Nanobody mutations at a loop surface of a nitrite reductase subunit

A protein surface made mostly of loops offers a binder an awkward mix of exposed backbone, small nonpolar patches and scattered charges. Burying polar groups costs them their water, while nonpolar contacts pay off only where shapes match. The target here is the small subunit of an NAD(P)H-binding nitrite reductase from Actinomycetes, and the binder is a 124-residue nanobody. All structures and effects on binding come from computation, not experiment.

Target sequence: MTTSTPPIPTTPTQAGPDIEPAWTAVCRYEELAPERGVAALVGGTQVALFRAYDGRLYAIGNQDPFTGAWVLSRGIVGTRGPRPTVASPLHKQVFDLGTGECLDEEGVAVPVYEIRERAGTVEVKVA

Starting nanobody: QVQLVESGGGLVQAGGSLTLSCVASGRTDSIKTMGWFRQAPGKEREFVAAILLSGGTTNYADSVKGRFTISRDDAKNTVYLQMNSLKPEETAVYYCAAYEGWYIKLRAERADYWGQGTQVTVSS

Predicted structure:
Amino acid sequence: MTTSTPPIPTTPTQAGPDIEPAWTAVCRYEELAPERGVAALVGGTQVALFRAYDGRLYAIGNQDPFTGAWVLSRGIVGTRGPRPTVASPLHKQVFDLGTGECLDEEGVAVPVYEIRERAGTVEVKVA
Amino acid sequence: QVQLVESGGGLVQAGGSLTLSCVASGRTDSIKTMGWFRQAPGKEREFVAAILLSGGTTNYADSVKGRFTISRDDAKNTVYLQMNSLKPEETAVYYCAAYEGWYIKLRAERADYWGQGTQVTVSS
């Protein structure tokens, strides 16, 4: 009796011979739930991706700088005035998704990466 | 154990340019932020510029904004400081600093590693 194996998930690959080498395809845009984060590994860098309510995309480092834990993708998305934010799930410090700055402690900031959507594919540039 | 080695200092006329380099070696995978400080004789060490070693985020002291640019080359574990339009009051020893945390406003007392410094002298 042969057993079937489940299908192996496939990851989108970049197409074409003139692919922009700094951009990495990560997921489909519709796979990102609004107001929720997703962790992705991009060229060895763990990135937290967010789709805001208005459809804008943000990418920051996933490591919480106060604990060292790789958890910012699990944070609570919100706003502080006009700023889109994520609050760490561990210590509740709030980070500006656009600039990476911690709004609760001056001088602390997480990395910010370029992110875009092209033909339904989310791409991130960590370099 | 991380070692930082600065180079590129020297004598330059006011209005001139210099590029400083800081090469990090050893166990550098824990380093998250690098930056530059400077210390003129008889003065306190002061912040110049910072760069996160991931992404593109930088910060500058107000006195150097628009004239100095910090950048990095990850393949070489090197951070650069391009200094343009130099002024005589910028004569100082310039120090490279490295941090195991993500900081964009650097405090000298938080630095985990320091270089030995490189002298920059700006003549009038």
């Amino acid at each position: 009796m042969t057993t079937s194996t489940p299908p192996i998930p496939t990851t989108p690959t970049q197409a074409g011979p003139d692919i922009e080498p700094a951009w990495t395809a990560v997921c489909r845009y519709e796979e990102l739930a609004p107001e929720r984060g997703v962790a992705a590994l991009v060229g060895g860098t763990q990135v937290a991706l967010f789709r805001a309510y208005d459809g804008r995309l943000y990418a920051i480092g996933n490591q919480d700088p106060f604990t060292g834990a790789w958890v910012l993708s699990r944070g609570i998305v919100g706003t502080r005035g006009p700023r889109p934010t994520v609050a760490s799930p561990l210590h509740k410090q709030v980070f500006d998704l656009g600039t990476g700055e911690c709004l609760d402690e001056e001088g602390v900031a997480v990395p910010v990466y370029e992110i875009r959507e092209r033909a339904g594919t989310v791409e991130v540039k960590v370099a | 154990q991380v070692q930082l080695v600065e180079s590129g200092g020297g004598l330059v006329q006011a209005g001139g340019s210099l590029t400083l380099s800081c090469v990090a070696s050893g166990r550098t995978d824990s380093i998250k932020t690098m930056g530059w400080f400077r210390q003129a004789p008889g003065k306190e060490r002061e912040f110049v510029a910072a760069i996160l070693l991931s992404g593109g985020t930088t910060n500058y002291a107000d006195s150097v904004k628009g004239r100095f640019t910090i950048s990095r080359d990850d393949a070489k574990n090197t951070v650069y400081l391009q200094m343009n339009s130099l002024k005589p009051e910028e004569t100082a020893v310039y120090y490279c600093a490295a941090y195991e945390g993500w900081y964009i406003k650097l405090r000298a007392e938080r630095a985990d590693y320091w270089g030995q410094g490189t002298q920059v002298t700006v003549s009038s």

Numbering is sequential along each chain, with no antibody scheme applied, and mutations always refer to the binder. In the starting model, L52 and S54 of the binder's CDR2 loop rest on target P111, and S54 also touches and hydrogen-bonds to target Y113. In CDR3, W102 covers target P65 and P111 and hydrogen-bonds to Q63, while Y103 lies against target V108. Binder I104 and K105 both form backbone hydrogen bonds with target G107, and binder K105 and R110 form salt bridges with target E106 and E105, respectively. This design is the first lead, and each round is built on and compared with the current lead.

Round 1 combines L52V, G55S and I104P, and ranks far worse. No reliable complex is modelled. Proline lacks an amide hydrogen and could disrupt the backbone pairing of position 104 with target G107, but the two CDR2 changes beside target P111 may also contribute.

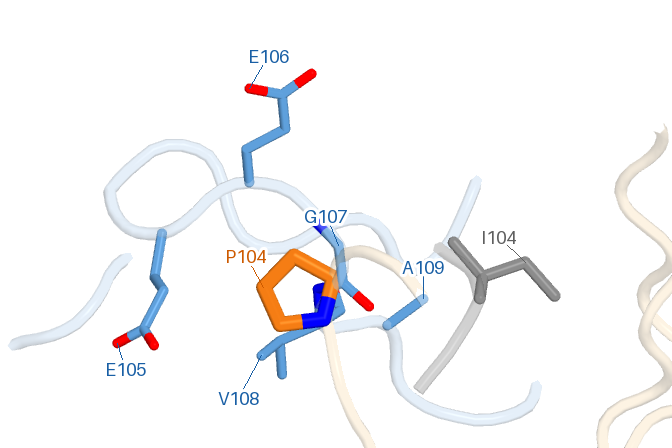
I104P near target E105 to A109, with the variant laid onto the earlier pose; close-ups show the old side chain in gray, the new one in orange and target residues in blue. Here and below, any dashes link polar atoms that lie close in one sampled model; the text goes by what most predictions agree on, which may be fewer bonds.

Round 2 tests K32R in CDR1, which ranks about level with the current lead and is not kept. Lysine and arginine both only graze target Q63, so exchanging one long cation for another at this edge appears to matter little.

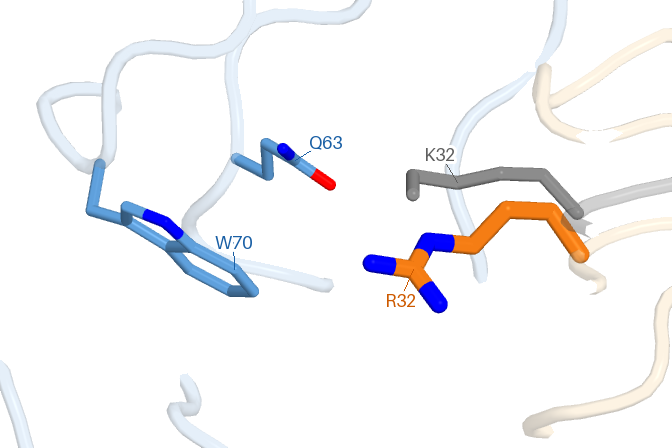
K32R with target Q63 and W70.

In round 3, L52G, I104L and K105G together are predicted to weaken binding greatly. The model finds no dependable pose. The glycines remove side chains that met target P111 and E106 and may loosen both loops, while leucine reshapes the residue against target A109. Their individual shares are unresolved.

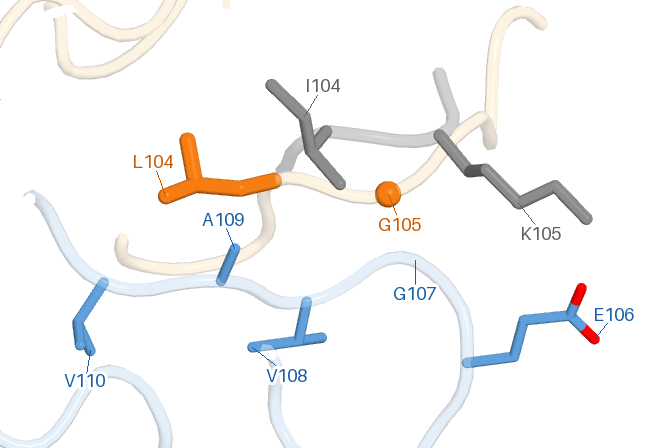
I104L and K105G near target E106 to V110, with the variant overlaid on the earlier pose.

Round 4 makes the single CDR2 mutation S54V and gives a large predicted loss. The variant cannot be placed with confidence. Valine both removes the hydroxyl that bonded to target Y113 and adds a branched group beside P111, so either lost polarity or crowding could be responsible.

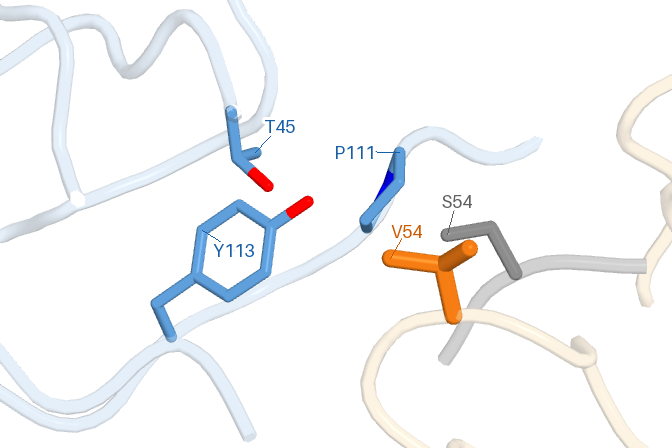
S54V with target T45, P111 and Y113.

With W102V, Y103Q and I104Y, the round 5 variant is expected to be a much weaker binder. Its position on the target is uncertain. Two CDR3 aromatics that covered target P65, P111 and V108 give way to smaller residues while a bulky ring arrives beside A109, and any of these could spoil the fit.

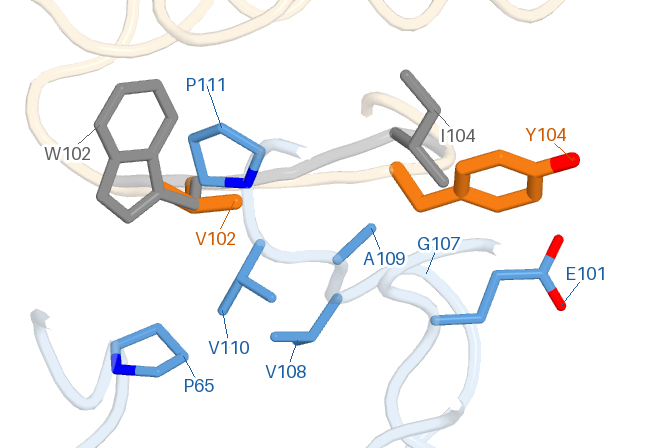
W102V and I104Y near target P65 and G107 to P111, with the variant laid onto the earlier pose.

Round 6 takes K105G alone, which is predicted to diminish binding. Glycine keeps the backbone hydrogen bond with target G107, but the salt bridge to E106 and the packing on E106 and G107 disappear, and the pose shifts. The lysine side chain thus seems to add something that its backbone cannot supply.

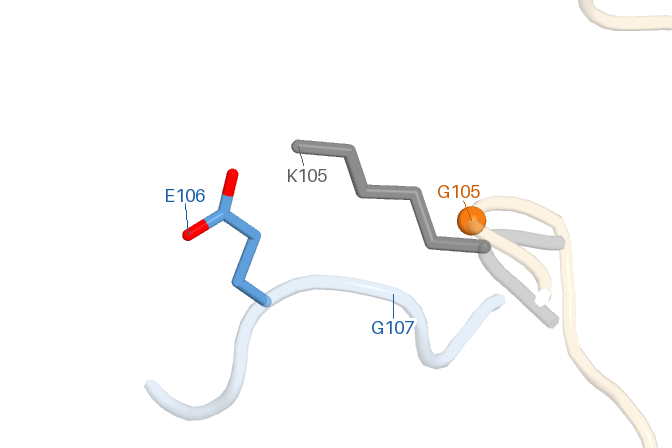
K105G with target E106 and G107.

Round 7 isolates I104L, and it ranks worse. Leucine retains the backbone bond to target G107 and the contact with A109. The pose moves, however, and packing on G107 passes from binder K105 to Y103. These contacts do not clearly explain the loss, although isoleucine's branching near the backbone may better support an extended loop.

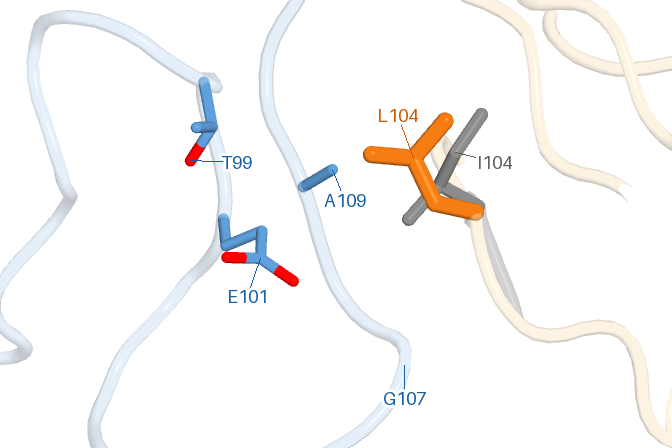
I104L with target T99, E101, G107 and A109, with the old binder laid onto the new pose.

Round 8 pairs L52I with G101F and is predicted to strengthen binding. In CDR3, where glycine made no lasting contact, phenylalanine now lies against target P65, F66 and V108. Isoleucine at 52 reaches target A109 as well as P111. The pose shifts, binder W102 gains packing on target Q63, and binder R110 loses its salt bridge to target E105. Covering a nonpolar patch with a ring is a plausible source of the gain, though neither mutation is tested alone. Both are carried into the new lead.

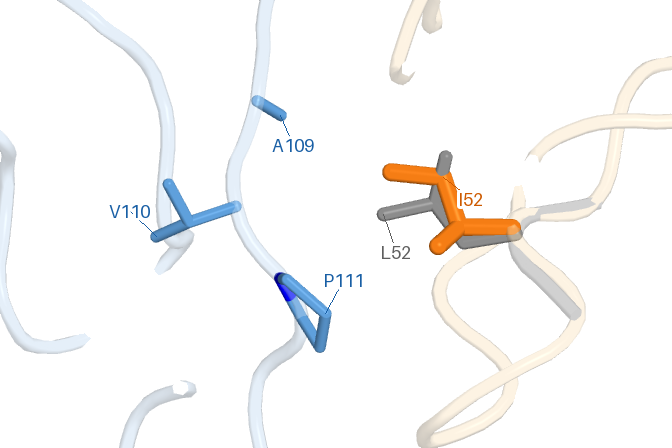
L52I with target A109, V110 and P111, with the old binder laid onto the new pose.

A large predicted loss follows F101L, Y103F and I104M in round 9. No convincing pose emerges. All three new side chains are nonpolar, which suggests that hydrophobicity alone is insufficient along target P65, F66, V108 and A109, without showing which change is at fault.

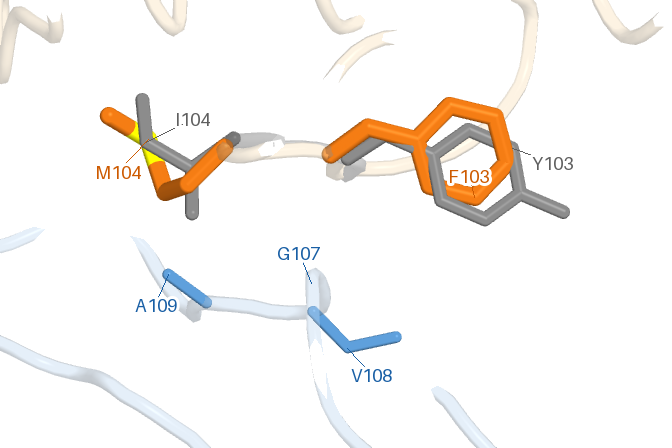
I104M and Y103F near target G107, V108 and A109, with the variant overlaid on the earlier pose.

Round 10 introduces G55K, Y103H and K105A, and ranks much worse. The complex is too uncertain to yield contacts. Alanine cannot form the salt bridge with target E106, consistent with round 6, but a more polar ring beside target V108 and a long cation near V112 and Y113 could add to the penalty.

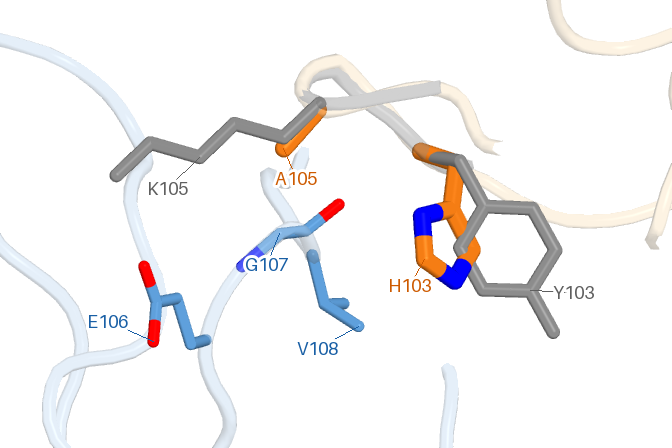
K105A and Y103H near target E106, G107 and V108, with the variant laid onto the earlier pose.

W102N, the only mutation in round 11, is predicted to weaken binding sharply. In the current lead, tryptophan spans target Q63, P65 and P111 while its backbone bonds to A109. With asparagine, no trustworthy pose remains. A small polar amide probably cannot replace the broad indole face against the two prolines.

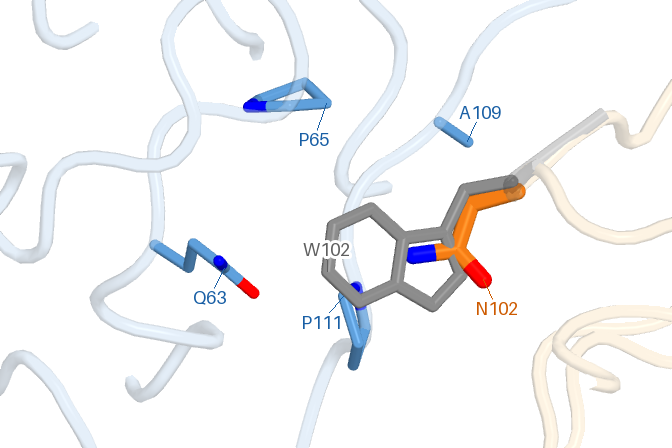
W102N near target Q63, P65, A109 and P111, with the variant laid onto the earlier pose.

Round 12 joins T57Y to F101V, and the result is expected to be a far weaker binder. The model again fails to settle on a placement. Valine may be too short to cover target P65, F66 and V108, or tyrosine may crowd a CDR2 position that only brushed target T99 and V112.

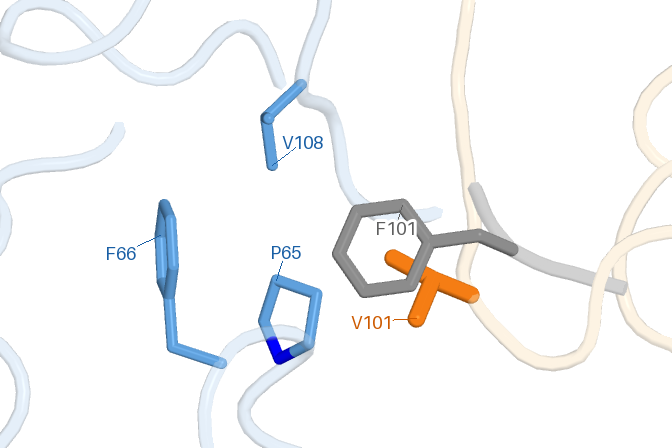
F101V with target P65, F66 and V108.

In round 13, F101I and W102Q rank far worse than the current lead. No credible pose is found. Both rings around target P65 are removed at once. The loss of tryptophan might suffice, judging from round 11, so little can be concluded about isoleucine at 101.

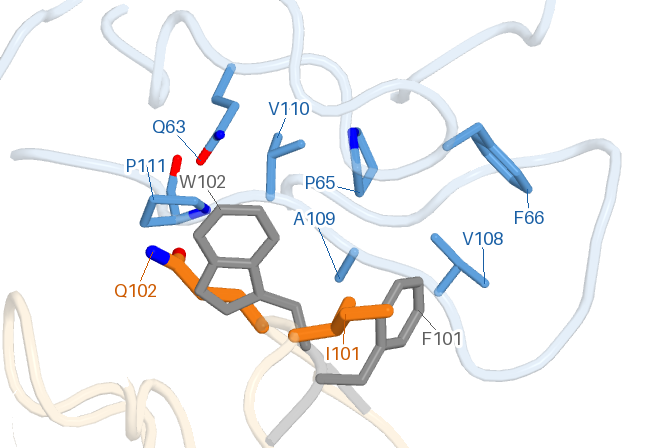
W102Q and F101I with target Q63, P65, F66 and V108 to P111.

Round 14 tests S54A, which is predicted to boost binding. Alanine keeps the contact with target P111 and gives up the hydrogen bond to Y113. The hydroxyl therefore looks dispensable, perhaps because its bond scarcely repays the cost of shedding water. Although the lead has changed since round 4, this points to bulk as the likelier problem with valine. S54A joins the current lead.

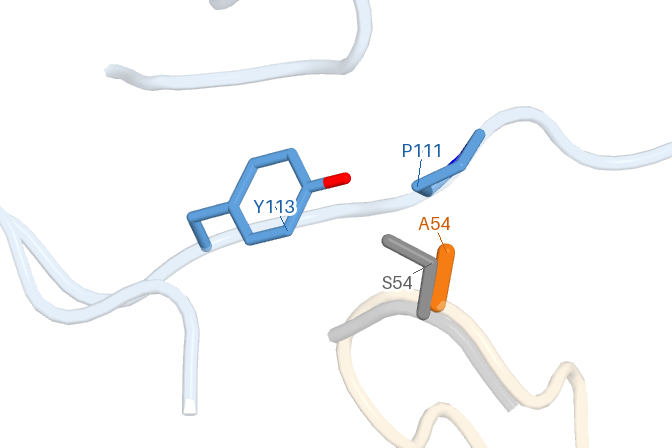
S54A with target P111 and Y113.

Round 15 brings together G56Y, Y103F and K105T for a predicted loss. In CDR2, tyrosine packs along target V112, Y113 and E114, where glycine had no steady contact. Phenylalanine preserves the contact with target V108. Threonine still packs on and bonds to target G107 but forfeits the salt bridge to E106. That loss echoes round 6 and may outweigh any benefit from the other mutations.

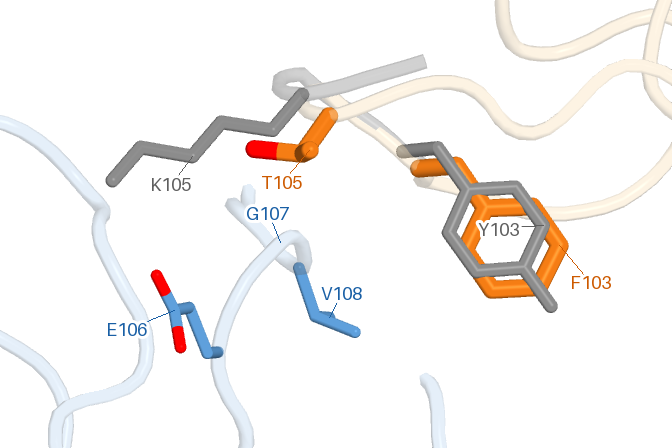
K105T and Y103F with target E106, G107 and V108.

For round 16, the mutations I52Y, A54G and F101W are predicted to diminish binding severely. No pose can be assigned with confidence. Larger rings may overfill the spaces beside target A109 and P111 or P65 and F66, while glycine removes the methyl group resting on P111. These effects cannot be separated.

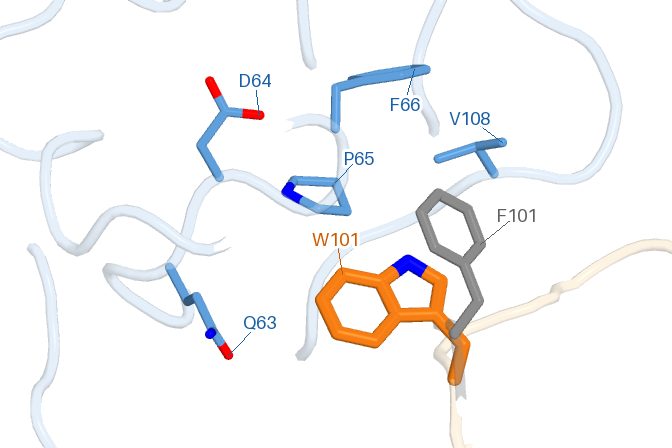
F101W with target Q63 to F66 and V108.

Round 17 combines I52L, G56Y and Y103F, and ranks better. Y56 packs on target V112, Y113 and E114 and forms a backbone hydrogen bond with V112, while F103 stays on target V108. The restored L52 touches target A109 but not P111, and binder I104 loses its packing on target G107. The added tyrosine contacts are a plausible benefit, though no variant isolates them. This design differs from that of round 15 only at 52 and 105, which fits a useful role for K105 without excluding one for leucine. All three mutations are carried forward.

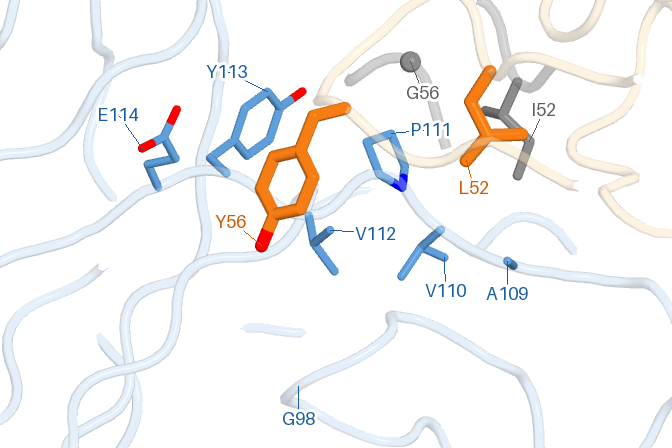
I52L and G56Y with target G98 and A109 to E114.

Round 18 applies F103W, which is predicted to weaken binding. Tryptophan touches target G107 in addition to V108, and binder L52 gains a contact with target V110. The contacts do not account for the loss, and they show that touching more of the target need not improve a design. F103 is retained.

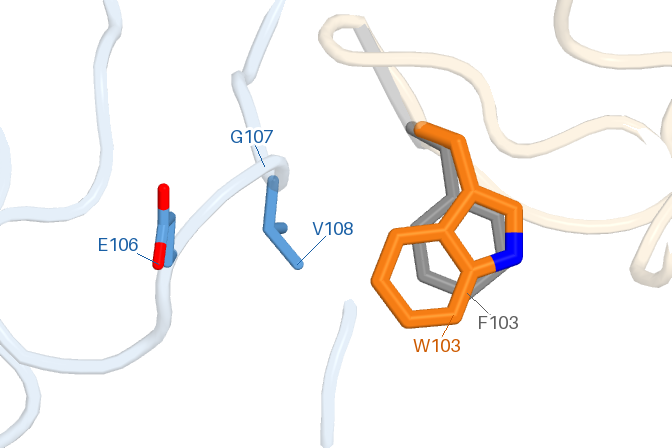
F103W with target E106, G107 and V108.

The best design overall comes from round 17. It ranks far better than the starting nanobody and has a confidently modelled interface. Its net mutations are S54A, G56Y, G101F and Y103F, with position 52 back at leucine.

Final nanobody: QVQLVESGGGLVQAGGSLTLSCVASGRTDSIKTMGWFRQAPGKEREFVAAILLAGYTTNYADSVKGRFTISRDDAKNTVYLQMNSLKPEETAVYYCAAYEFWFIKLRAERADYWGQGTQVTVSS

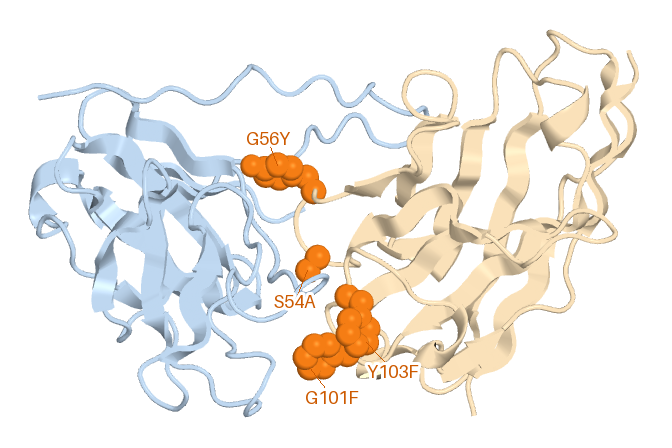
The whole final complex, with the target in pale blue, the binder in pale orange and side chains that differ from the start as orange spheres.

For this target, the predictions favor a CDR3 that pairs its backbone with the target loop at G107 and A109 and lays aromatic rings over the nearby nonpolar residues. Binder W102, on target P65 and P111, has the clearest support. F101 covers target P65, F66 and V108, and every replacement ranks far worse, though always alongside other mutations. Position 103 accommodates phenylalanine or tyrosine against target V108. Position 104 prefers isoleucine to leucine, and 105 favors a lysine that can reach target E106. In CDR2, the favored pattern is leucine or isoleucine at 52 near target A109, a small alanine at 54 on target P111, and tyrosine at 56 along target V112 to E114. The predictions argue against branched bulk at 54, a small polar residue at 102, tryptophan at 103 and removal of the lysine at 105.